Sequence changes in a minibinder for a Selenomonas HTH cro/C1-type protein

The target was an HTH cro/C1-type domain-containing protein from Selenomonas.

Target sequence: MLRFRIGNIVQEYKAQYQEKNPGRCSQYALVEEACSIPTDTVKKLITGKTRVTRPQLAKLCVGLKLSFAEADELFRMQGGCLNLSNDFDYIIYHALEDGDEINSFIDDVREYTDVRISDGY

Starting binder: MTAKERYLATAALYRPLLAIYHAEKEEASELLINGVSPKSEAVQGLQSSIARMVVQLREYKSQILKYELSQMAKNR

Modelled complex:
């Protein structure tokens, strides 16, 4: 179940964040900051009220600093593997390998592809 | 200078800077885990350096992607 896998990844990210920043924090706010996805949208994706889109999945993978192998597994669960002959997928690969900041990744996608990538709407 | 030569020169600058960026991110993380204040001069200095490197890394990576994607298009 992709949404359960996403939920687990978010919880792990929150745990790592709390190691560096003791105190209470919202997992939804952390994902919004890291992935540029509004908190309400993150909640809907995790609870299954909406399906994650391919651009949203890419933002989650880059923002949460997944490896290429981890990201490719999630894309396969969504029904489409990463294909490095595709410009969008190529940019995803290099963003993951280089640990790009989320806004840098979004700028690359907008500049070099026709993929519509929004701030989470 | 040819487009390929510019690309190779840019890539040569990008990779060492990327390595420094990751090292400073790790150093800042280690300080925070060890209880050093986020407001300390040490952490603030690393965060400022990291922010400047993000700007430069962005510029280099944009040039690198432009060249690499253009080569992919030619080979299709």
């Amino acid at each position: 179940m992709l949404r359960f896998r996403i939920g687990n990844i978010v919880q792990e990210y929150k745990a790592q964040y709390q190691e560096k920043n003791p105190g209470r924090c919202s997992q939804y706010a952390l994902v919004e900051e890291a992935c540029s996805i509004p908190t309400d949208t993150v909640k809907k994706l995790i609870t299954g009220k909406t399906r994650v889109t391919r651009p949203q999945l890419a933002k989650l993978c880059v923002g949460l600093k997944l490896s290429f192998a981890e990201a490719d597994e999630l894309f396969r669960m969504q029904g489409g593997c990463l294909n490095l002959s595709n410009d969008f997928d190529y940019i995803i690969y290099h963003a993951l390998e280089d640990g790009d900041e989320i806004n840098s990744f979004i700028d690359d996608v907008r500049e070099y592809t026709d993929v519509r990538i929004s701030d989470g709407y | 200078m040819t487009a390929k030569e510019r690309y190779l020169a840019t890539a040569a600058l990008y990779r060492p800077l990327l390595a420094i960026y990751h090292a400073e991110k790790e150093e800042a993380s280690e300080l925070l885990i060890n209880g050093v204040s986020p407001k300390s001069e040490a952490v603030q200095g690393l965060q400022s350096s990291i922010a400047r490197m993000v700007v430069q890394l962005r510029e280099y990576k944009s040039q690198i992607l432009k060249y690499e994607l253009s080569q992919m298009a030619k080979n299709r």

All structures here were computed, and the effects on binding are predictions that no experiment has checked.

The first variant, L32V/V54S/L69P/R76N, gave a large predicted loss. On the binder's second helix, L69 had rested against target D87, Y90, I91 and Y112, whereas proline reached only Y90. The shorter side chains at 54 and 76 gave up contact with target E101 and with S85 and D87, respectively, and the binder shifted position. Proline disrupts helices and was a plausible culprit, though it was not tested alone.

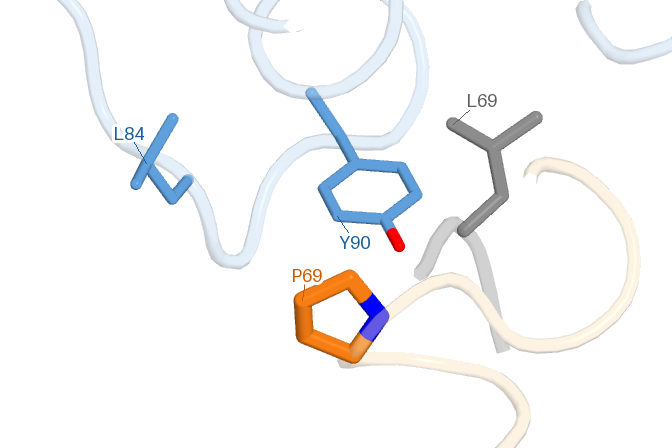
L69P near target L84 and Y90, with the old binder laid onto the new pose, the old side chain gray, the new one orange and target residues blue. Here and below, any dashes link polar atoms that lie close in one sampled model; a bond that most other predictions lack is treated as absent in the text.

L18N/S29D/L65R/K66S was predicted to diminish binding sharply. On the first helix, N18 hydrogen-bonded to the backbone of target D98, but D29 lost the serine's hydrogen bond to target K20. R65 paired with D98, while the binder's R15 and K25 lost their salt bridges to target D98 and E101. The new polar contacts may simply have competed with existing ones.

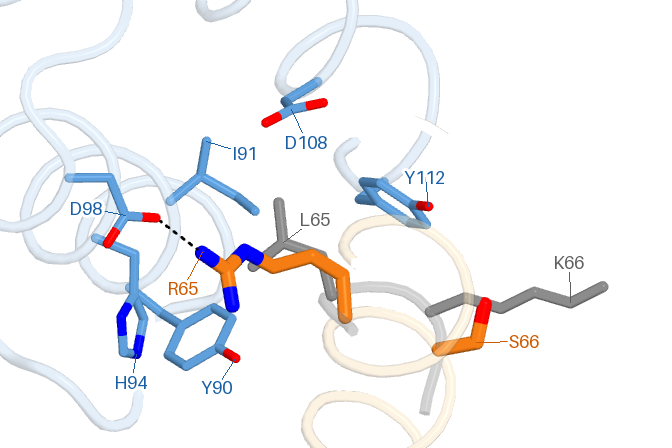
L65R and K66S beside target Y90, H94, D98, D108 and Y112.

With L18I/S29I/R58L/K66F, the predicted loss was again large. The binder could not be placed reliably, so its new contacts were unknown. One suspect was R58L, which removed the positive charge that had paired with target D107 and D108.

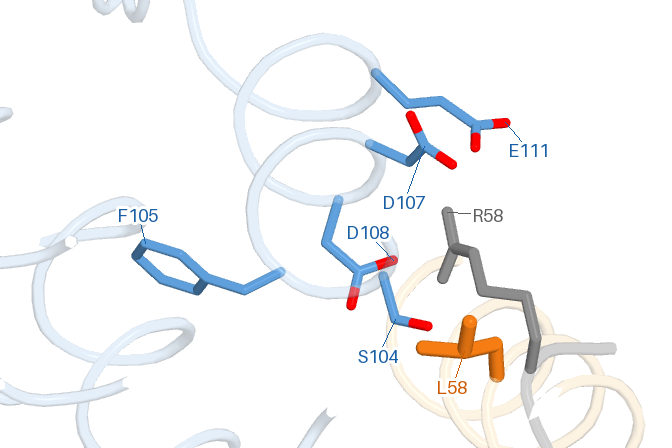
R58L near target S104, D107 and D108, with the variant laid onto the earlier pose.

Y60W left predicted binding essentially unchanged. Neither aromatic residue at this second-helix position made lasting contact with the target. The salt bridge from binder R15 to target D98 disappeared, suggesting that it was dispensable. The starting design remained the parent sequence.

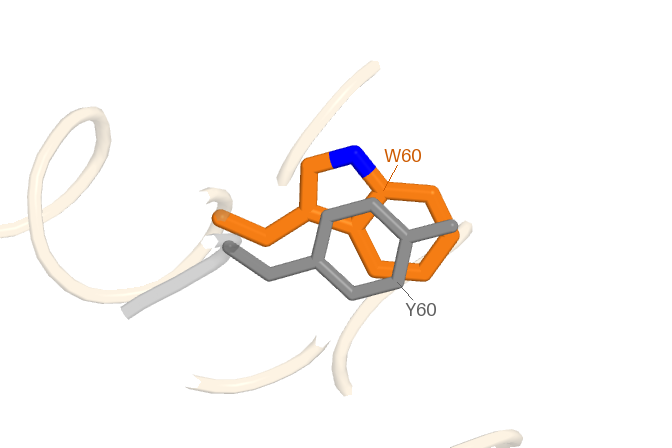
Y60W, with no target residue close enough to be drawn.

The single swap Y14L produced a large predicted loss. From the first helix, tyrosine had both leaned against target D98 and hydrogen-bonded to it, while leucine only grazed it. Leucine is shorter and has no hydroxyl, so the aspartate probably needed the tyrosine's reach and polar tip, although contacts along both binder helices also changed.

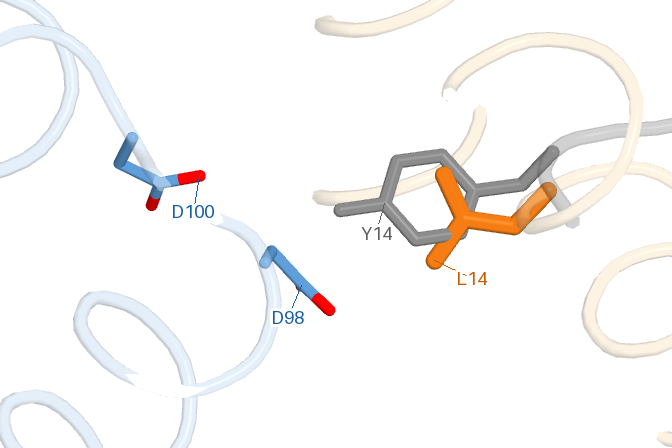
Y14L beside target D98 and D100.

K66E made little difference to predicted binding and was not kept. Glutamate lay against target Y112 as lysine had, implying that this contact did not depend on charge. Binder S29 lost its bond to target K20, and binder L65 its contact with target Y90, without evident cost. Both had also gone with Y14L, which pointed further to D98 as the source of that loss.

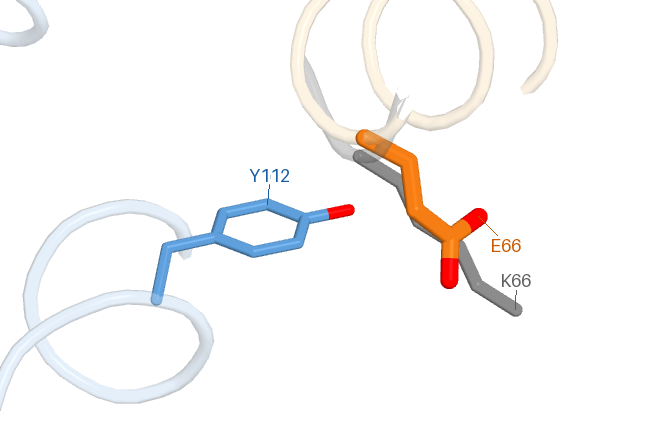
K66E against target Y112.

A large predicted loss followed from L18Y/Y21W/R58H/R76E. Y18 added a hydrogen bond to the backbone of target D98, but W21 lost the tyrosine's bond to target E101. H58 hydrogen-bonded to target S104 and D108 without retaining the arginine's salt bridges, and E76 no longer paired with target D87. Removing two arginines from an acidic surface probably outweighed the new hydrogen bonds.

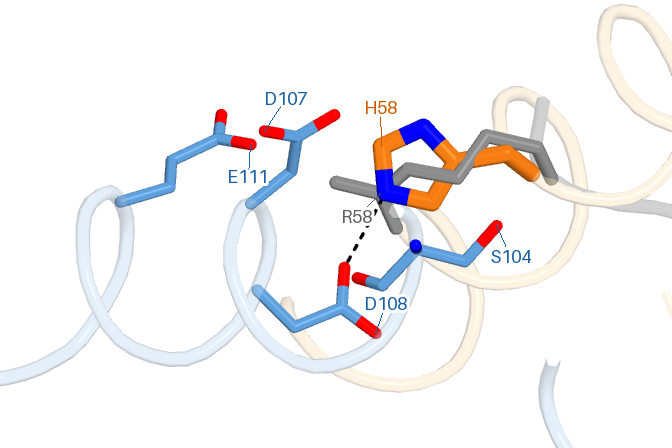
R58H among target S104, D107, D108 and E111.

Y7H/I33V/P38E/S62N was predicted to boost binding and became the parent sequence. Position 7 in the first helix and position 38 in the loop had no persistent target contact before or after. V33 still rested on target K20, and N62 kept a backbone hydrogen bond with target Y112 while losing the serine's additional one. Binder H22 settled against target G99, but Y21 lost its bond to target E101. These contacts did not explain the gain, and no single swap could be credited.

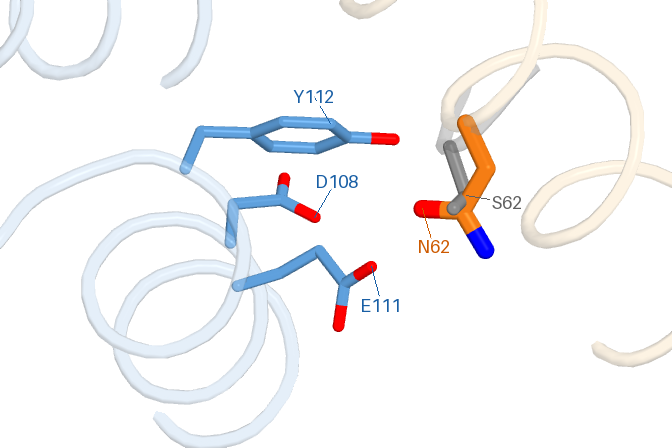
S62N near target D108, E111 and Y112.

On this new parent, E26M/R58K/N62Q/E68K brought a large predicted loss, with no dependable binding geometry. Binder E68 had hydrogen-bonded to target Y90 and H94, and lysine could not accept such bonds. R58K preserved the charge facing target D108 but shortened its reach. Either could have contributed.

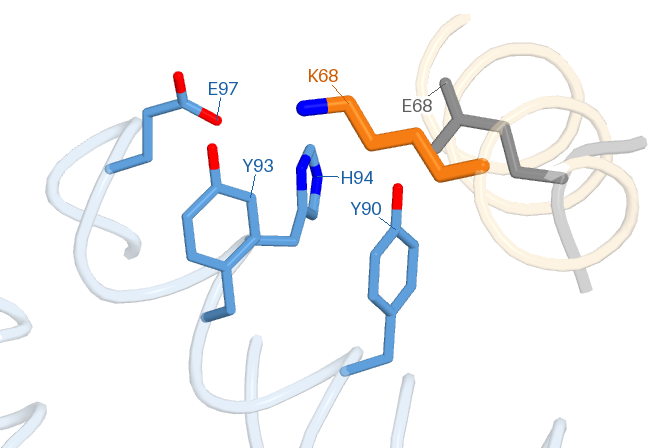
E68K near target Y90, Y93, H94 and E97.

L18F/L65F/K66Y/E68Q was also predicted to diminish binding greatly, and the model found no convincing placement. Binder L18 had fitted against target D98, L65 against D108 and Y112, and K66 against Y112. Aromatic rings at all three may have crowded the interface, although neutralizing binder E68 beside target Y90 and H94 could also have mattered.

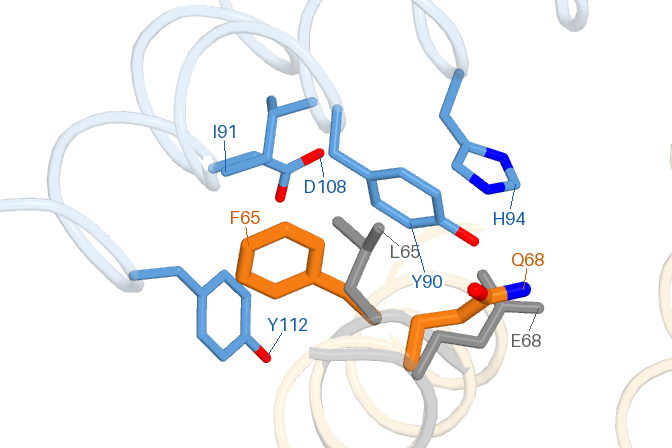
E68Q and L65F near target Y90, H94, D108 and Y112, with the variant laid onto the earlier pose.

R58E alone was enough for a large predicted loss. Arginine had lain across target S104 and formed a salt bridge with D108, whereas glutamate merely brushed S104. The swap broke an ion pair and put negative charge near target D107 and D108, so this acidic patch appeared to call for a basic partner.

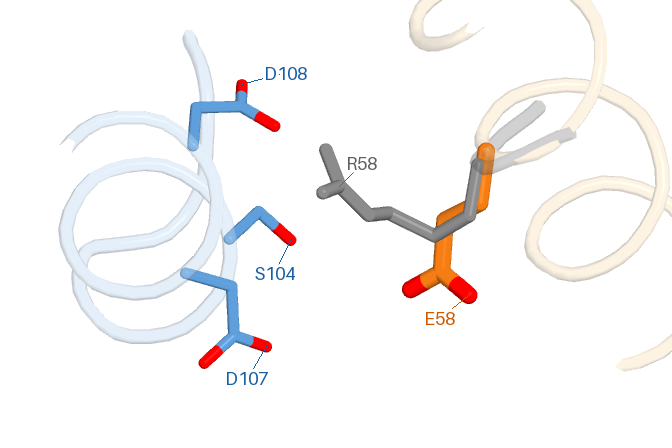
R58E facing target S104, D107 and D108.

R76E was predicted to diminish binding too, though less severely. The binder's C-terminal arginine had hydrogen-bonded to the backbone of target S85 and paired with D87, while glutamate made no lasting contact. Its carboxylate could neither donate a hydrogen bond nor attract an aspartate, which likely accounted for the loss.

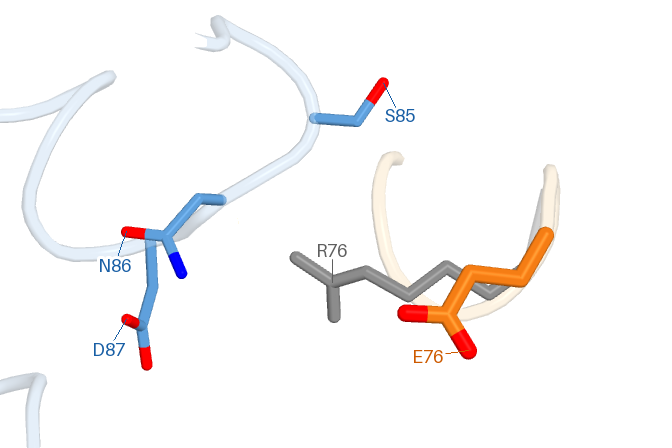
R76E near target S85, N86 and D87.

For R58L/N62Y/K66R/R76K, the result was a large predicted loss. Y62 leaned on target Y112 without the former hydrogen bond, and R66 scarcely reached that ring. L58 lost its hold on the target, although binder K61 picked up the salt bridge to target D108. K76 only skimmed target S85 and did not pair with D87, hinting that arginine's shape mattered along with its charge.

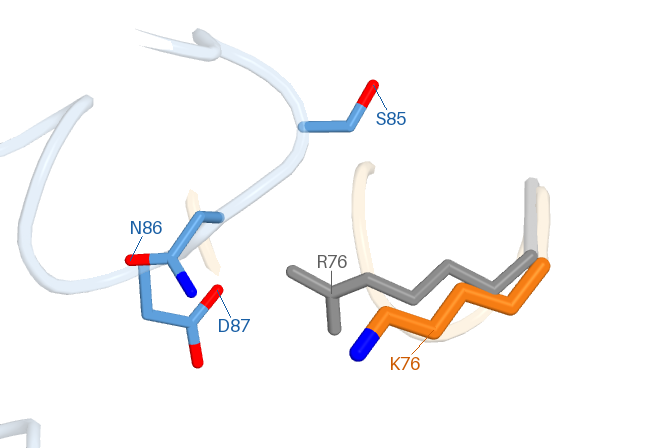
R76K near target S85, N86 and D87.

K61R/L65I/K66Y/E68L gave a large predicted loss and no trustworthy model of the complex. Binder K61 had bridged target D98 and D100, where a broader arginine might have fitted poorly. Isoleucine at 65 is less suited to a helix than leucine, and leucine at 68 could not hydrogen-bond to target Y90 or H94. These effects could not be separated.

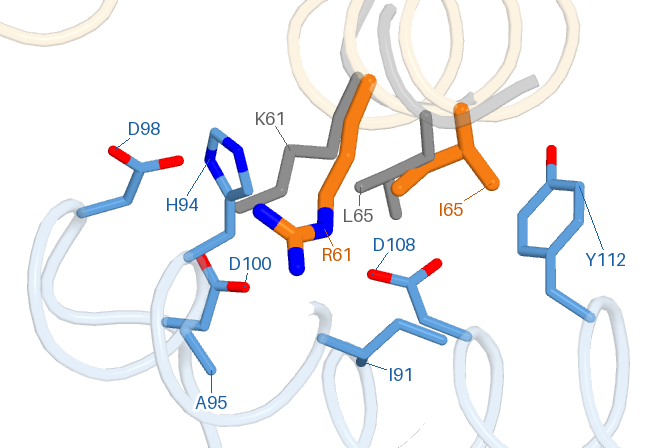
K61R and L65I near target H94, D98, D100, D108 and Y112, with the variant laid onto the earlier pose.

Predicted binding fell steeply with R15K/R58K/K61V/K66Q, which likewise left the binder's position uncertain. The swaps altered the partners of target D98, D100, D108 and Y112 together. K61V was a reasonable suspect, since a short nonpolar side chain could not replace lysine between two carboxylates.

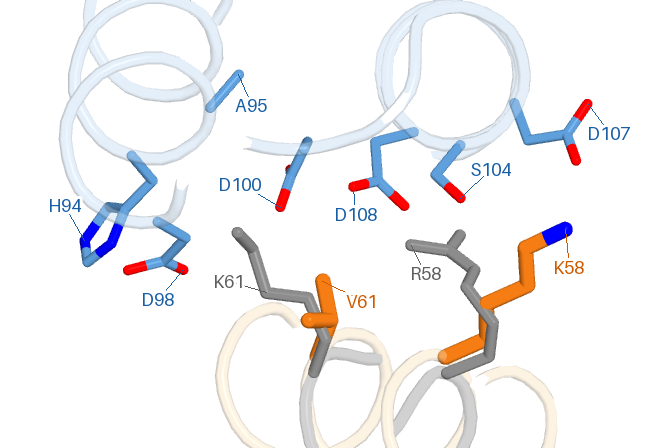
K61V and R58K near target D98, D100, S104, D107 and D108, with the variant laid onto the earlier pose.

V54H yielded a predicted gain and was carried into the parent sequence. Valine at this second-helix position no longer made consistent contact with the target, while histidine lightly touched target E101 and S104. Binder Y21 regained its hydrogen bond to E101 and also lay against it. The larger, polar histidine may have helped indirectly, by organizing this edge of the interface.

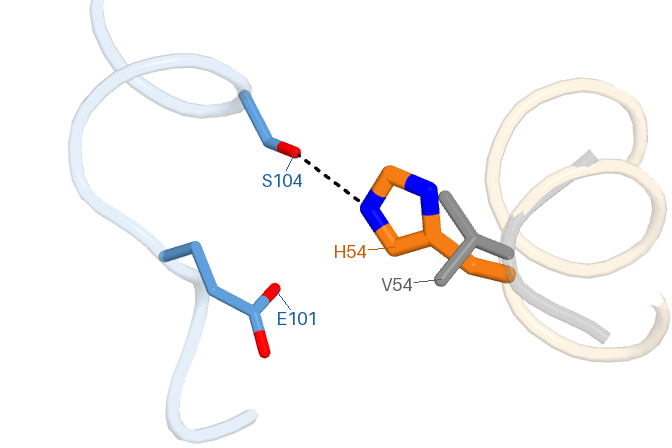
V54H beside target E101 and S104.

K66A was neutral for predicted binding and was not adopted. Even alanine stayed against target Y112, suggesting that the base of the side chain supplied the contact and that the lysine's tip added little.

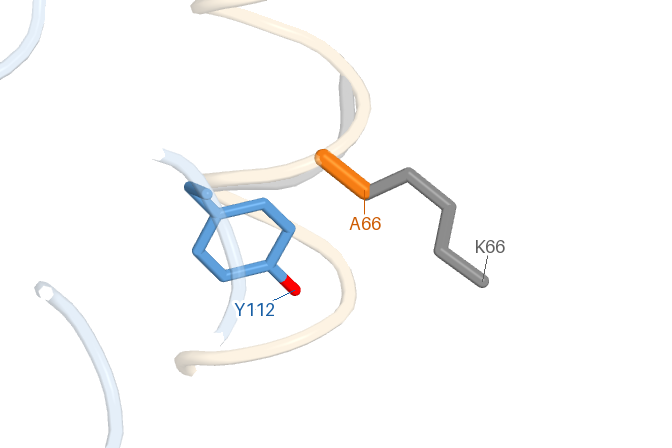
K66A against target Y112.

Predicted binding was similarly unmoved by K66V, so lysine stayed. Valine maintained the contact with target Y112. Binder L69 drew away from target Y90 and I91 without an apparent penalty, so those particular contacts seemed to have some latitude.

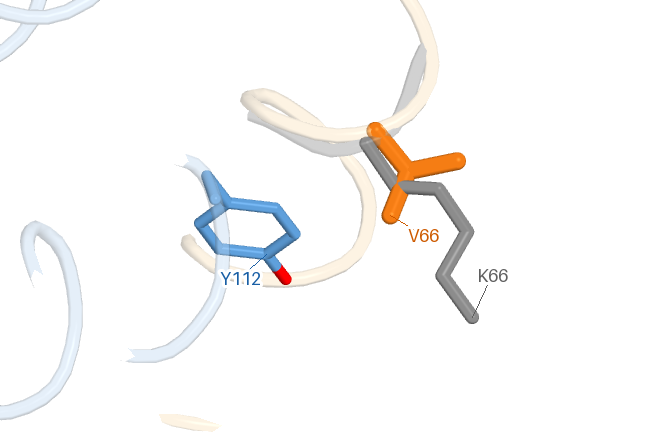
K66V against target Y112.

The best design overall was Y7H/I33V/P38E/V54H/S62N, which showed a large predicted gain over the starting binder and a confidently modeled interface.

Final binder: MTAKERHLATAALYRPLLAIYHAEKEEASELLVNGVSEKSEAVQGLQSSIARMHVQLREYKNQILKYELSQMAKNR

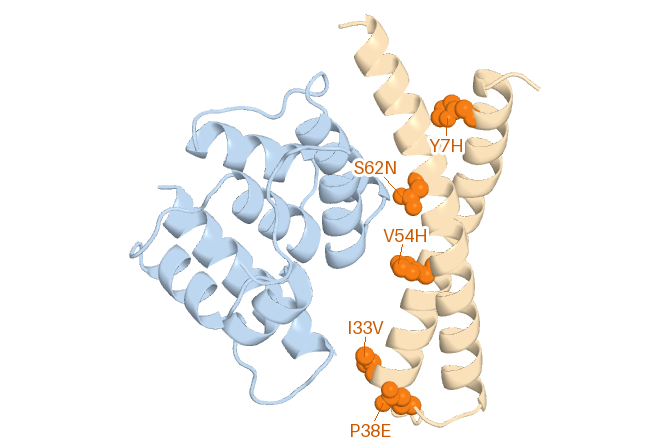
The whole final complex, with the target pale blue, the binder pale orange and side chains that differ from the start shown as orange spheres.

The predictions favored a binder that met this target's acidic surface with basic side chains and hydrogen-bond donors. Single swaps gave the firmest support to tyrosine at 14 for target D98, arginine at 58 for target S104 and D108, and arginine at 76 for target S85 and D87. Histidine was preferred to valine at 54, near target E101. In the final model, binder K61 also paired with target D98 and D100, while Y21 and K25 engaged target E101, though none was tested alone.

Around target Y90, I91 and Y112, the favored design placed nonpolar L65, L69 and M72, with E68 and N62 supplying hydrogen bonds. Binder position 60 tolerated tryptophan, and 66 accepted glutamate, alanine or valine. The predictions argued most directly against acidic residues at 58 or 76 and against leucine at 14. Proline at 69, added bulk at 18 or 65, and replacements for K61 or E68 also looked risky, but that evidence came only from combined swaps.